# Nanobody substitutions against a Succinivibrionaceae HIT domain

The target was a HIT domain from Succinivibrionaceae.

Target sequence: MSDCMYCEENDKLKSLMIKICDLSFSTLYLFKDQNHKGRCIVACKKHVNEIFELSDEERNMFFADVAKVAKAQKELFGANKINYGIFGDKMPHFHVHMVPKYEGALQWGGFFNDAGITPKHLSDEEYAALMDKIKAAVL

Starting nanobody, numbered sequentially along the chain: EVQLVESGGGLVQPGRSLTLSCAASGSIANVIFLGWYRQAPGKQRELVAAITRTHKSYADSVKGRFTISRDNAKNSIYLQMNSLRPEDTALYYCARDVPNNWYELYWGQGTQVTVSS

This is the structural model for those sequences.
Amino acid sequence: MSDCMYCEENDKLKSLMIKICDLSFSTLYLFKDQNHKGRCIVACKKHVNEIFELSDEERNMFFADVAKVAKAQKELFGANKINYGIFGDKMPHFHVHMVPKYEGALQWGGFFNDAGITPKHLSDEEYAALMDKIKAAVL
Amino acid sequence: EVQLVESGGGLVQPGRSLTLSCAASGSIANVIFLGWYRQAPGKQRELVAAITRTHKSYADSVKGRFTISRDNAKNSIYLQMNSLRPEDTALYYCARDVPNNWYELYWGQGTQVTVSS
């Protein structure tokens, strides 16, 4: 719990993502590496390690937030598909990678991953514009 | 080049209303994100209201008092501001998506709104 970057919102978290807003049962973050344009993280408000530790109501609220973010990504960026990655081998706090994918672009038709890919970081102004658009589309 | 021209600002007493308009030089029919921002002296520019194809959103400080709308036929965006307060005093800008560039916005030059007795 005290070592969790999501619970503490610590410098490790801030090196990877930027907080956009709170949703009903989650916190929405913009992933700093924008190789997949519009990539976000939806992190559960409650520190649980697995989805079965949530009540049915909590789980429904969390995945309603996921649906809102996915719809926003489709609207804003014209994504052909959203990939949803639930892992956590090294970061057990329940979170979902929300990865927009584009036909003919990076890793279409395969699994998304960061291996061998140079991170694409944006300027502060570019991050701000992207976060404003996403926030406006989910709230 | 797309131009955005704001109008409708002015000096008003607290509790009064104003409507800001933003005229775009090109079609806004396919524009996904349209927003009104404001910047008070010494403060950062903040998003006040936004409209997308399916959604309207507002900053907490203006919720229930301000309404954003769009008129695609007139290529115009509006901000209806009711129950104005001194803290609403700012330079108001409209902004829109840059086609095929998710990371930037086109900006207007701004229209001043001053709320004082």

All structures were modeled, and the effects on binding are predictions that were not tested experimentally.

## F33V, R53S and S57D

This variant's predicted grip on the target was far looser than that of the starting nanobody, which remained the template. In the template, Phe33 of CDR1 lay against target Lys133 and Ala136, while Arg53 and Ser57 of CDR2 formed hydrogen bonds with target Glu75 and Ala136, respectively. The variant could not be placed reliably. A smaller side chain at 33 or a carboxylate facing the target backbone may have hurt, but neither was isolated.

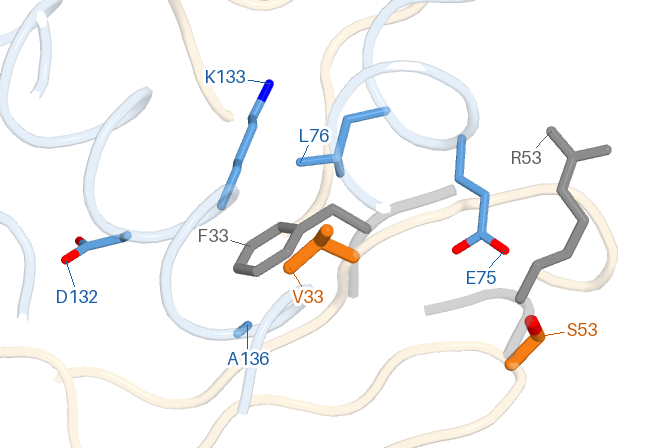
F33V and R53S near target Glu75, Lys133 and Ala136, with old side chains gray, new ones orange and target residues blue. Dashes in these pictures mark polar contacts in a single prediction; the discussion ignores those that don't recur across predictions.

## T54V

With T54V in place, predicted binding was about the same as for the template. Thr54 of CDR2 had made backbone and side-chain hydrogen bonds to target Glu75. Valine, which lacks the hydroxyl, only grazed that residue, and binder Ile32 lost contact with it. These interactions appeared dispensable, and the template was kept.

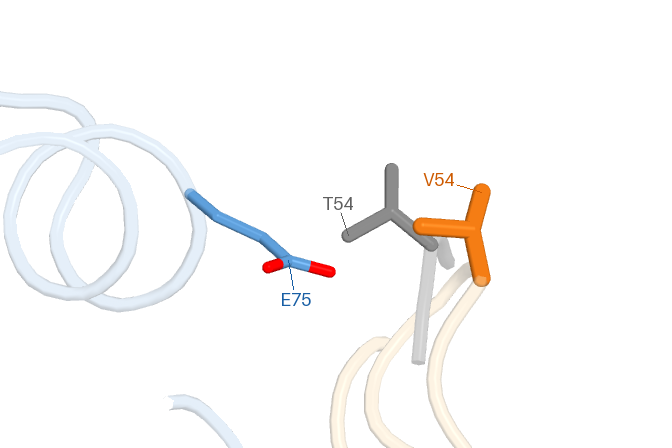
T54V beside target Glu75.

## T52Y, H55I and Y103N

This design showed essentially unchanged binding in the model and was not adopted. In CDR2, Tyr52 kept threonine's hydrogen bond to target Glu75 and added packing against Leu76, Ala136 and Ala137, while residue 55 left target Ala137 and merely brushed Leu139. In CDR3, Asn103 gave up tyrosine's contact with target Leu122 but hydrogen-bonded to Glu126. Binder Arg53 and Thr54 also lost bonds to target Glu75, so gains and losses may have canceled.

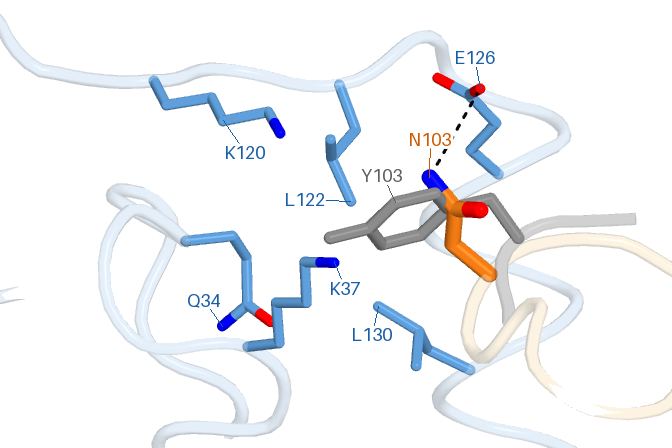
Y103N with target Leu122, Glu126 and Leu130.

## I32E

The I32E variant's affinity was predicted to sink below the template's, and the substitution was dropped. Ile32 of CDR1 had rested on target Glu75 and Leu76, whereas the variant had no dependable binding geometry. Glutamate plausibly suited neither neighbor, bringing negative charge next to both an acid and a hydrophobic side chain.

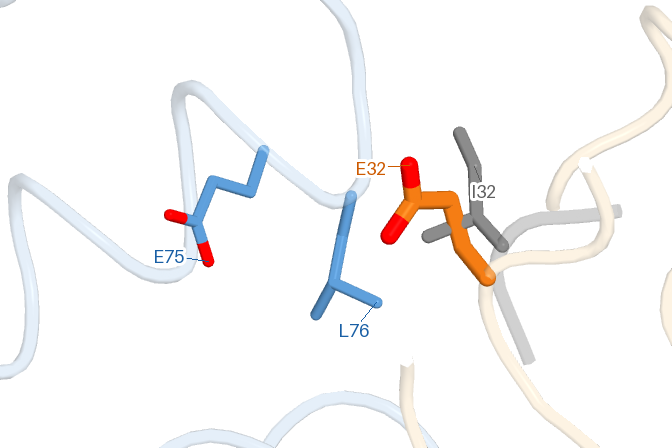
I32E beside target Glu75 and Leu76.

## I32V, T54S and Y103F

The modeled grip of this design was no tighter or looser than before, so the template stood. Val32 retained target Leu76 but not Glu75, and Ser54 made no persistent contact. Phe103 preserved tyrosine's packing and also reached target Lys120. Elsewhere, binder Phe33 left target Ala136, and binder Arg53 and Glu104 lost backbone hydrogen bonds, without evident net cost.

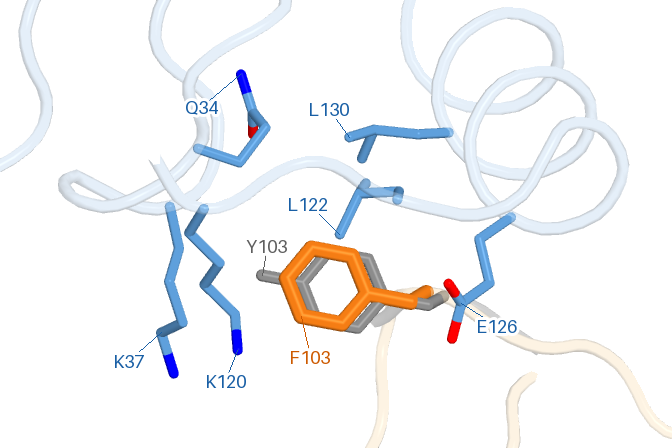
Y103F with target Lys120, Leu122, Glu126 and Leu130.

## R53H

With R53H in place, computed binding roughly matched that of the template, which was retained. Arginine and histidine both made a backbone hydrogen bond with target Glu75, suggesting that this contact depended little on the side chain.

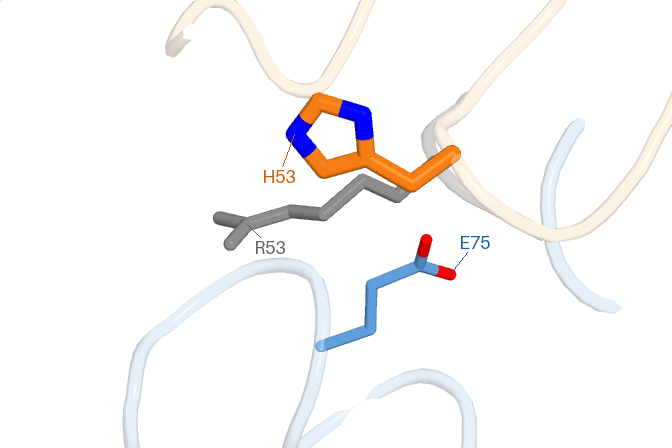
R53H beside target Glu75.

## H55I, D97Q and Y103H

This variant showed much poorer predicted binding and was discarded. In the template, His55 touched target Ala137, Asp97 of CDR3 formed a salt bridge with target Lys133, and Tyr103 covered target Leu122, Glu126 and Leu130. No reliable arrangement emerged for the variant. Neutral glutamine cannot form a salt bridge, making D97Q a plausible cause, although it was never examined alone.

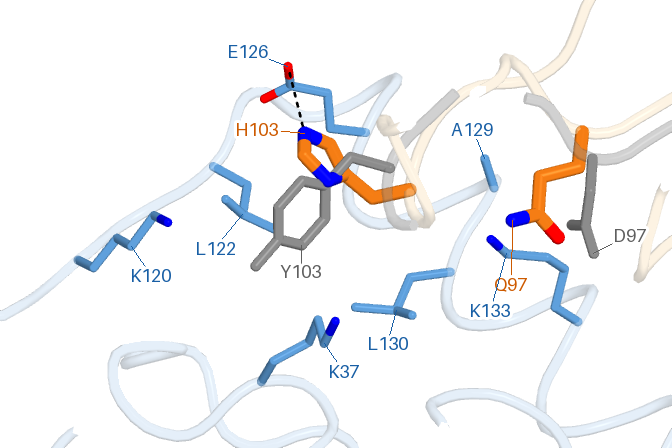
Y103H and D97Q with target Leu122, Glu126, Leu130 and Lys133.

## E104R

The E104R variant's affinity was predicted to rise above the template's, and this design became the new template. Both residues at this CDR3 position bonded to target Lys133 through the backbone, so the contacts did not explain the gain. Reversing the charge may have improved longer-range electrostatics with acidic target residues such as Glu125 and Glu126.

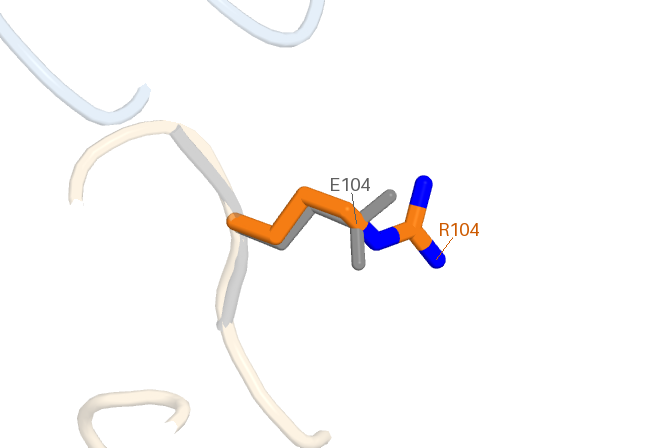
E104R, with no target residue close enough to be drawn.

## T54V, Y103F and R104M

This design's computed grip was far looser than that of the E104R template, which was kept. Val54 traded threonine's hydrogen bond to target Glu75 for a backbone bond and packing, and Phe103 kept tyrosine's contacts. Met104 leaned on target Glu126 but lost the backbone bond to Lys133. Binder residues 52, 53 and 55 all gained contacts, showing that added contacts need not improve a prediction. The earlier tolerance of T54V and Y103F pointed toward R104M, though a combined effect remained possible.

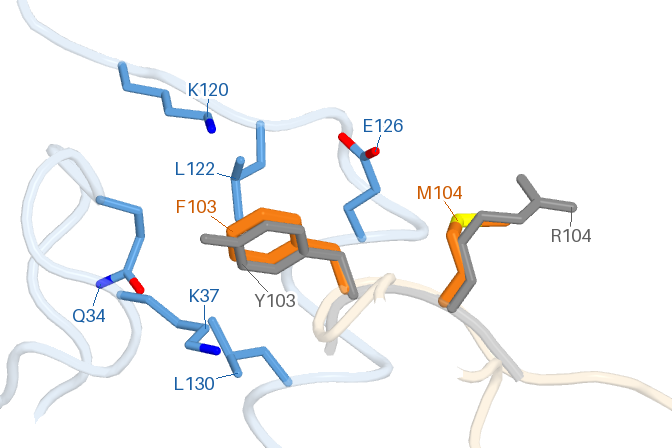
Y103F and R104M with target Leu122, Glu126 and Leu130.

## R104P

With R104P in place, predicted binding was weaker than for the template, so Arg104 stayed. Its backbone hydrogen bond to target Lys133 disappeared, and proline made no stable contact in return. Proline lacks both an amide hydrogen and a positive charge, and it restricts the backbone; any of these could have contributed.

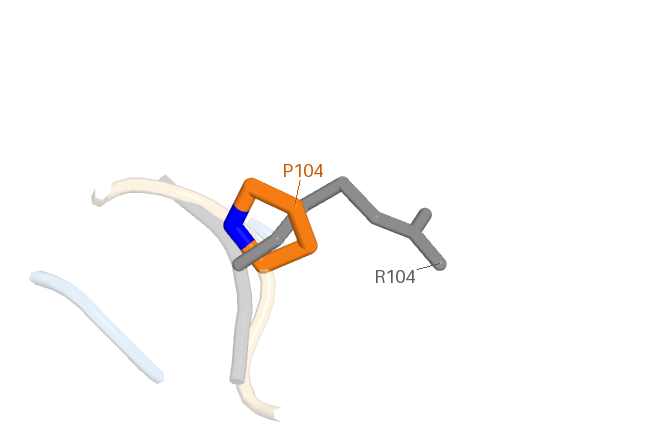
R104P, with no target residue near enough to be shown.

## W102P

The W102P variant showed better binding in the model and became the template, with Arg104 retained. Despite its much smaller size, proline at this CDR3 position kept tryptophan's packing against target Lys37 and Phe77 and the backbone hydrogen bond to Lys133. The unchanged contacts left the gain unexplained, although proline may have stiffened the loop in a shape suited to the target.

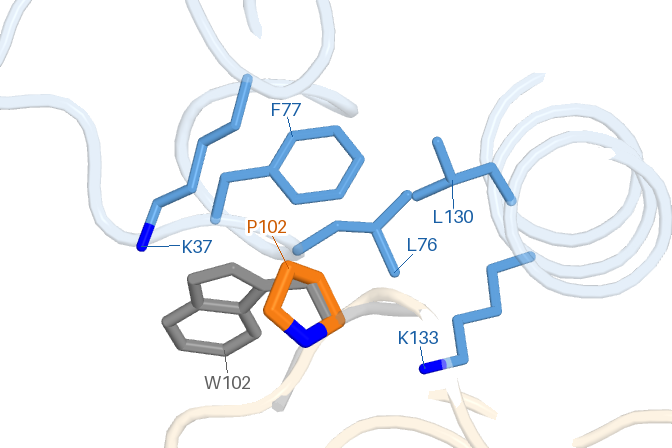
W102P with target Lys37, Phe77 and Lys133.

## Y103V

The Y103V variant's affinity was expected to fall below the template's, and tyrosine was retained. In this template, Tyr103 spanned target Lys37, Leu122, Glu126 and Leu130, whereas valine reached only Glu126 and Leu130. The short, branched side chain probably covered too little of this patch, and it could not offer the hydrogen bond that asparagine had made.

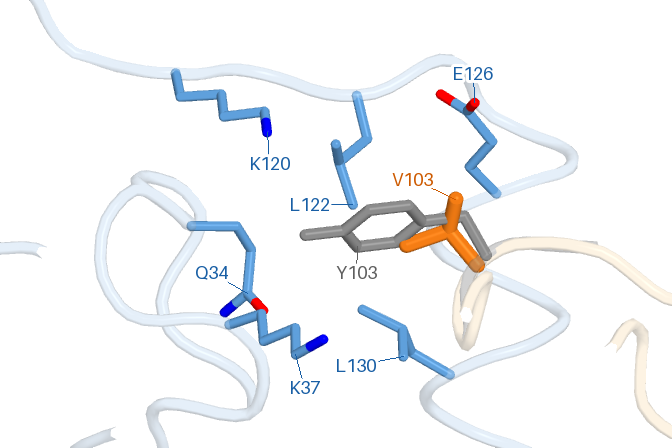
Y103V with target Lys37, Leu122, Glu126 and Leu130.

## I32P, T52V and R104P

The predicted grip of this design was neither tighter nor looser than before, and it was not carried forward. Pro32 kept target Leu76 but lost Glu75. Where Thr52 had only skimmed target Glu75, Val52 settled against Leu76, Ala136 and Ala137. Pro104 again lost the bond to target Lys133, and binder Leu105 also lost its packing there. Because R104P alone had been unfavorable, the other substitutions apparently compensated, perhaps through the new hydrophobic contacts at 52.

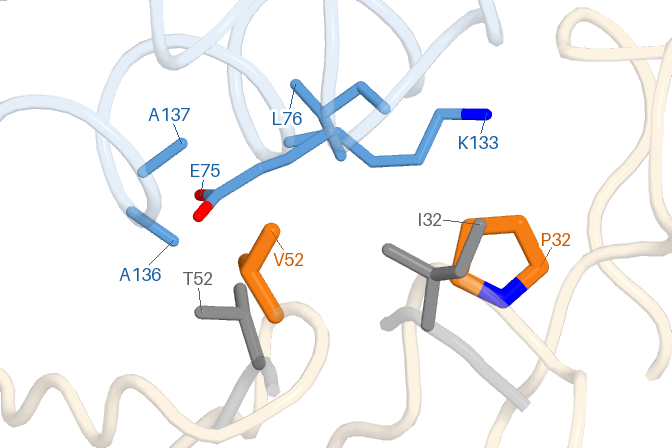
T52V and I32P with target Glu75, Leu76, Ala136 and Ala137.

## I32V, T52V and H55N

With these substitutions in place, modeled binding was stronger than for the template, and all three were adopted. Val52 again exchanged a marginal contact with target Glu75 for packing against Leu76, Ala136 and Ala137. Val32 kept only target Leu76, and Asn55 lost the contact that histidine had made with target Leu139 in this template. Replacing a hydroxyl with a methyl group at 52 plausibly suited this nonpolar patch, but no design isolated that effect.

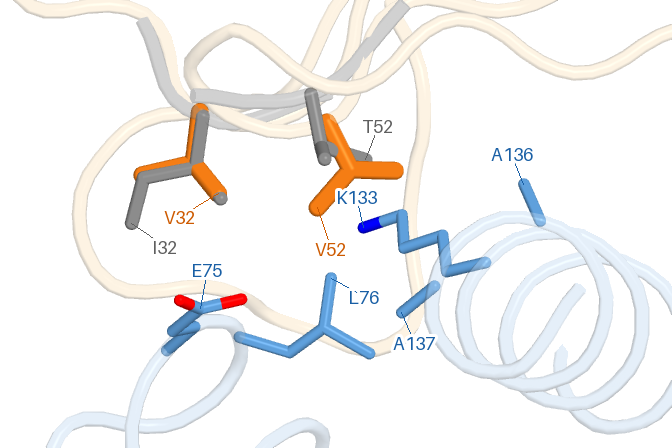
T52V and I32V with target Glu75, Leu76, Ala136 and Ala137.

## Y103F

The Y103F variant showed essentially unchanged predicted binding, and Tyr103 was kept. Phenylalanine preserved the contacts with target Lys37, Leu122, Glu126 and Leu130 and added Gln34 and Lys120 without evident benefit. The ring therefore seemed to matter more than its hydroxyl.

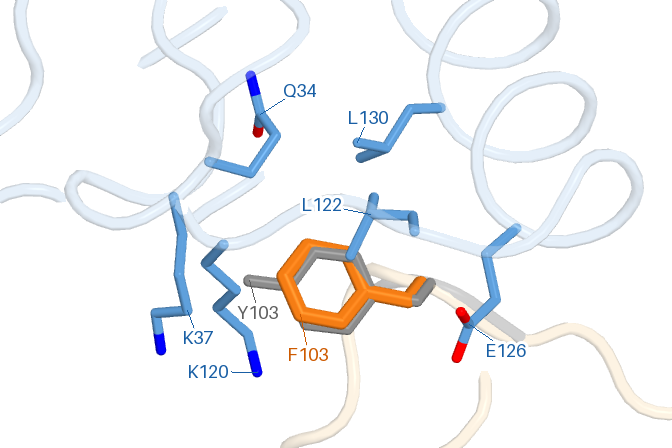
Y103F with target Gln34, Lys37, Lys120, Leu122, Glu126 and Leu130.

## The resulting design and the target's preferences

The best design combined I32V, T52V, H55N, W102P and E104R. It was predicted to bind far better than the starting nanobody, and its interface was modeled with confidence.

Final sequence: EVQLVESGGGLVQPGRSLTLSCAASGSIANVVFLGWYRQAPGKQRELVAAIVRTNKSYADSVKGRFTISRDNAKNSIYLQMNSLRPEDTALYYCARDVPNNPYRLYWGQGTQVTVSS

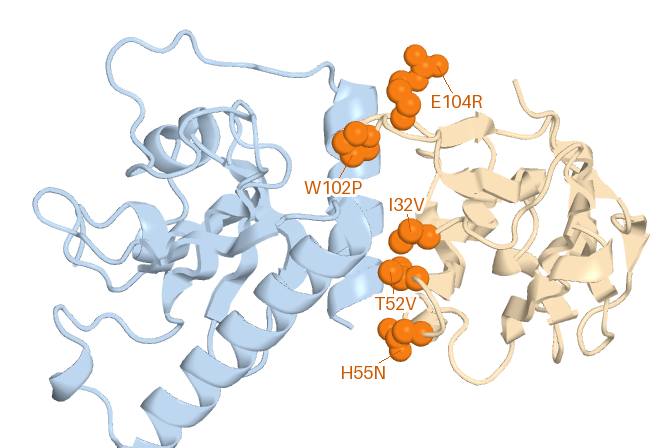
The final complex, with the target pale blue, the binder pale orange and side chains that differ from the start as orange spheres.

The predictions favored an interface centered on target Lys133, with a salt bridge from binder Asp97, backbone hydrogen bonds from Pro102 and Arg104, and packing from Phe33 and Leu105. Around it, the binder's framework residues Tyr37 and Leu47 met target Asp132, and binder Ser57 bonded to the backbone of target Ala136.

On the binder, the predictions favored proline at 102, arginine at 104 and a tyrosine or phenylalanine ring at 103, over target Leu122 and Leu130. They also favored compact hydrophobic residues at 32 and 52, against target Leu76, although that evidence came mostly from combined substitutions. Positions 53 to 55 appeared more permissive. The models argued against glutamate at 32, valine at 103 and proline at 104 and, less directly, against methionine at 104 or replacing Phe33, Ser57 or Asp97.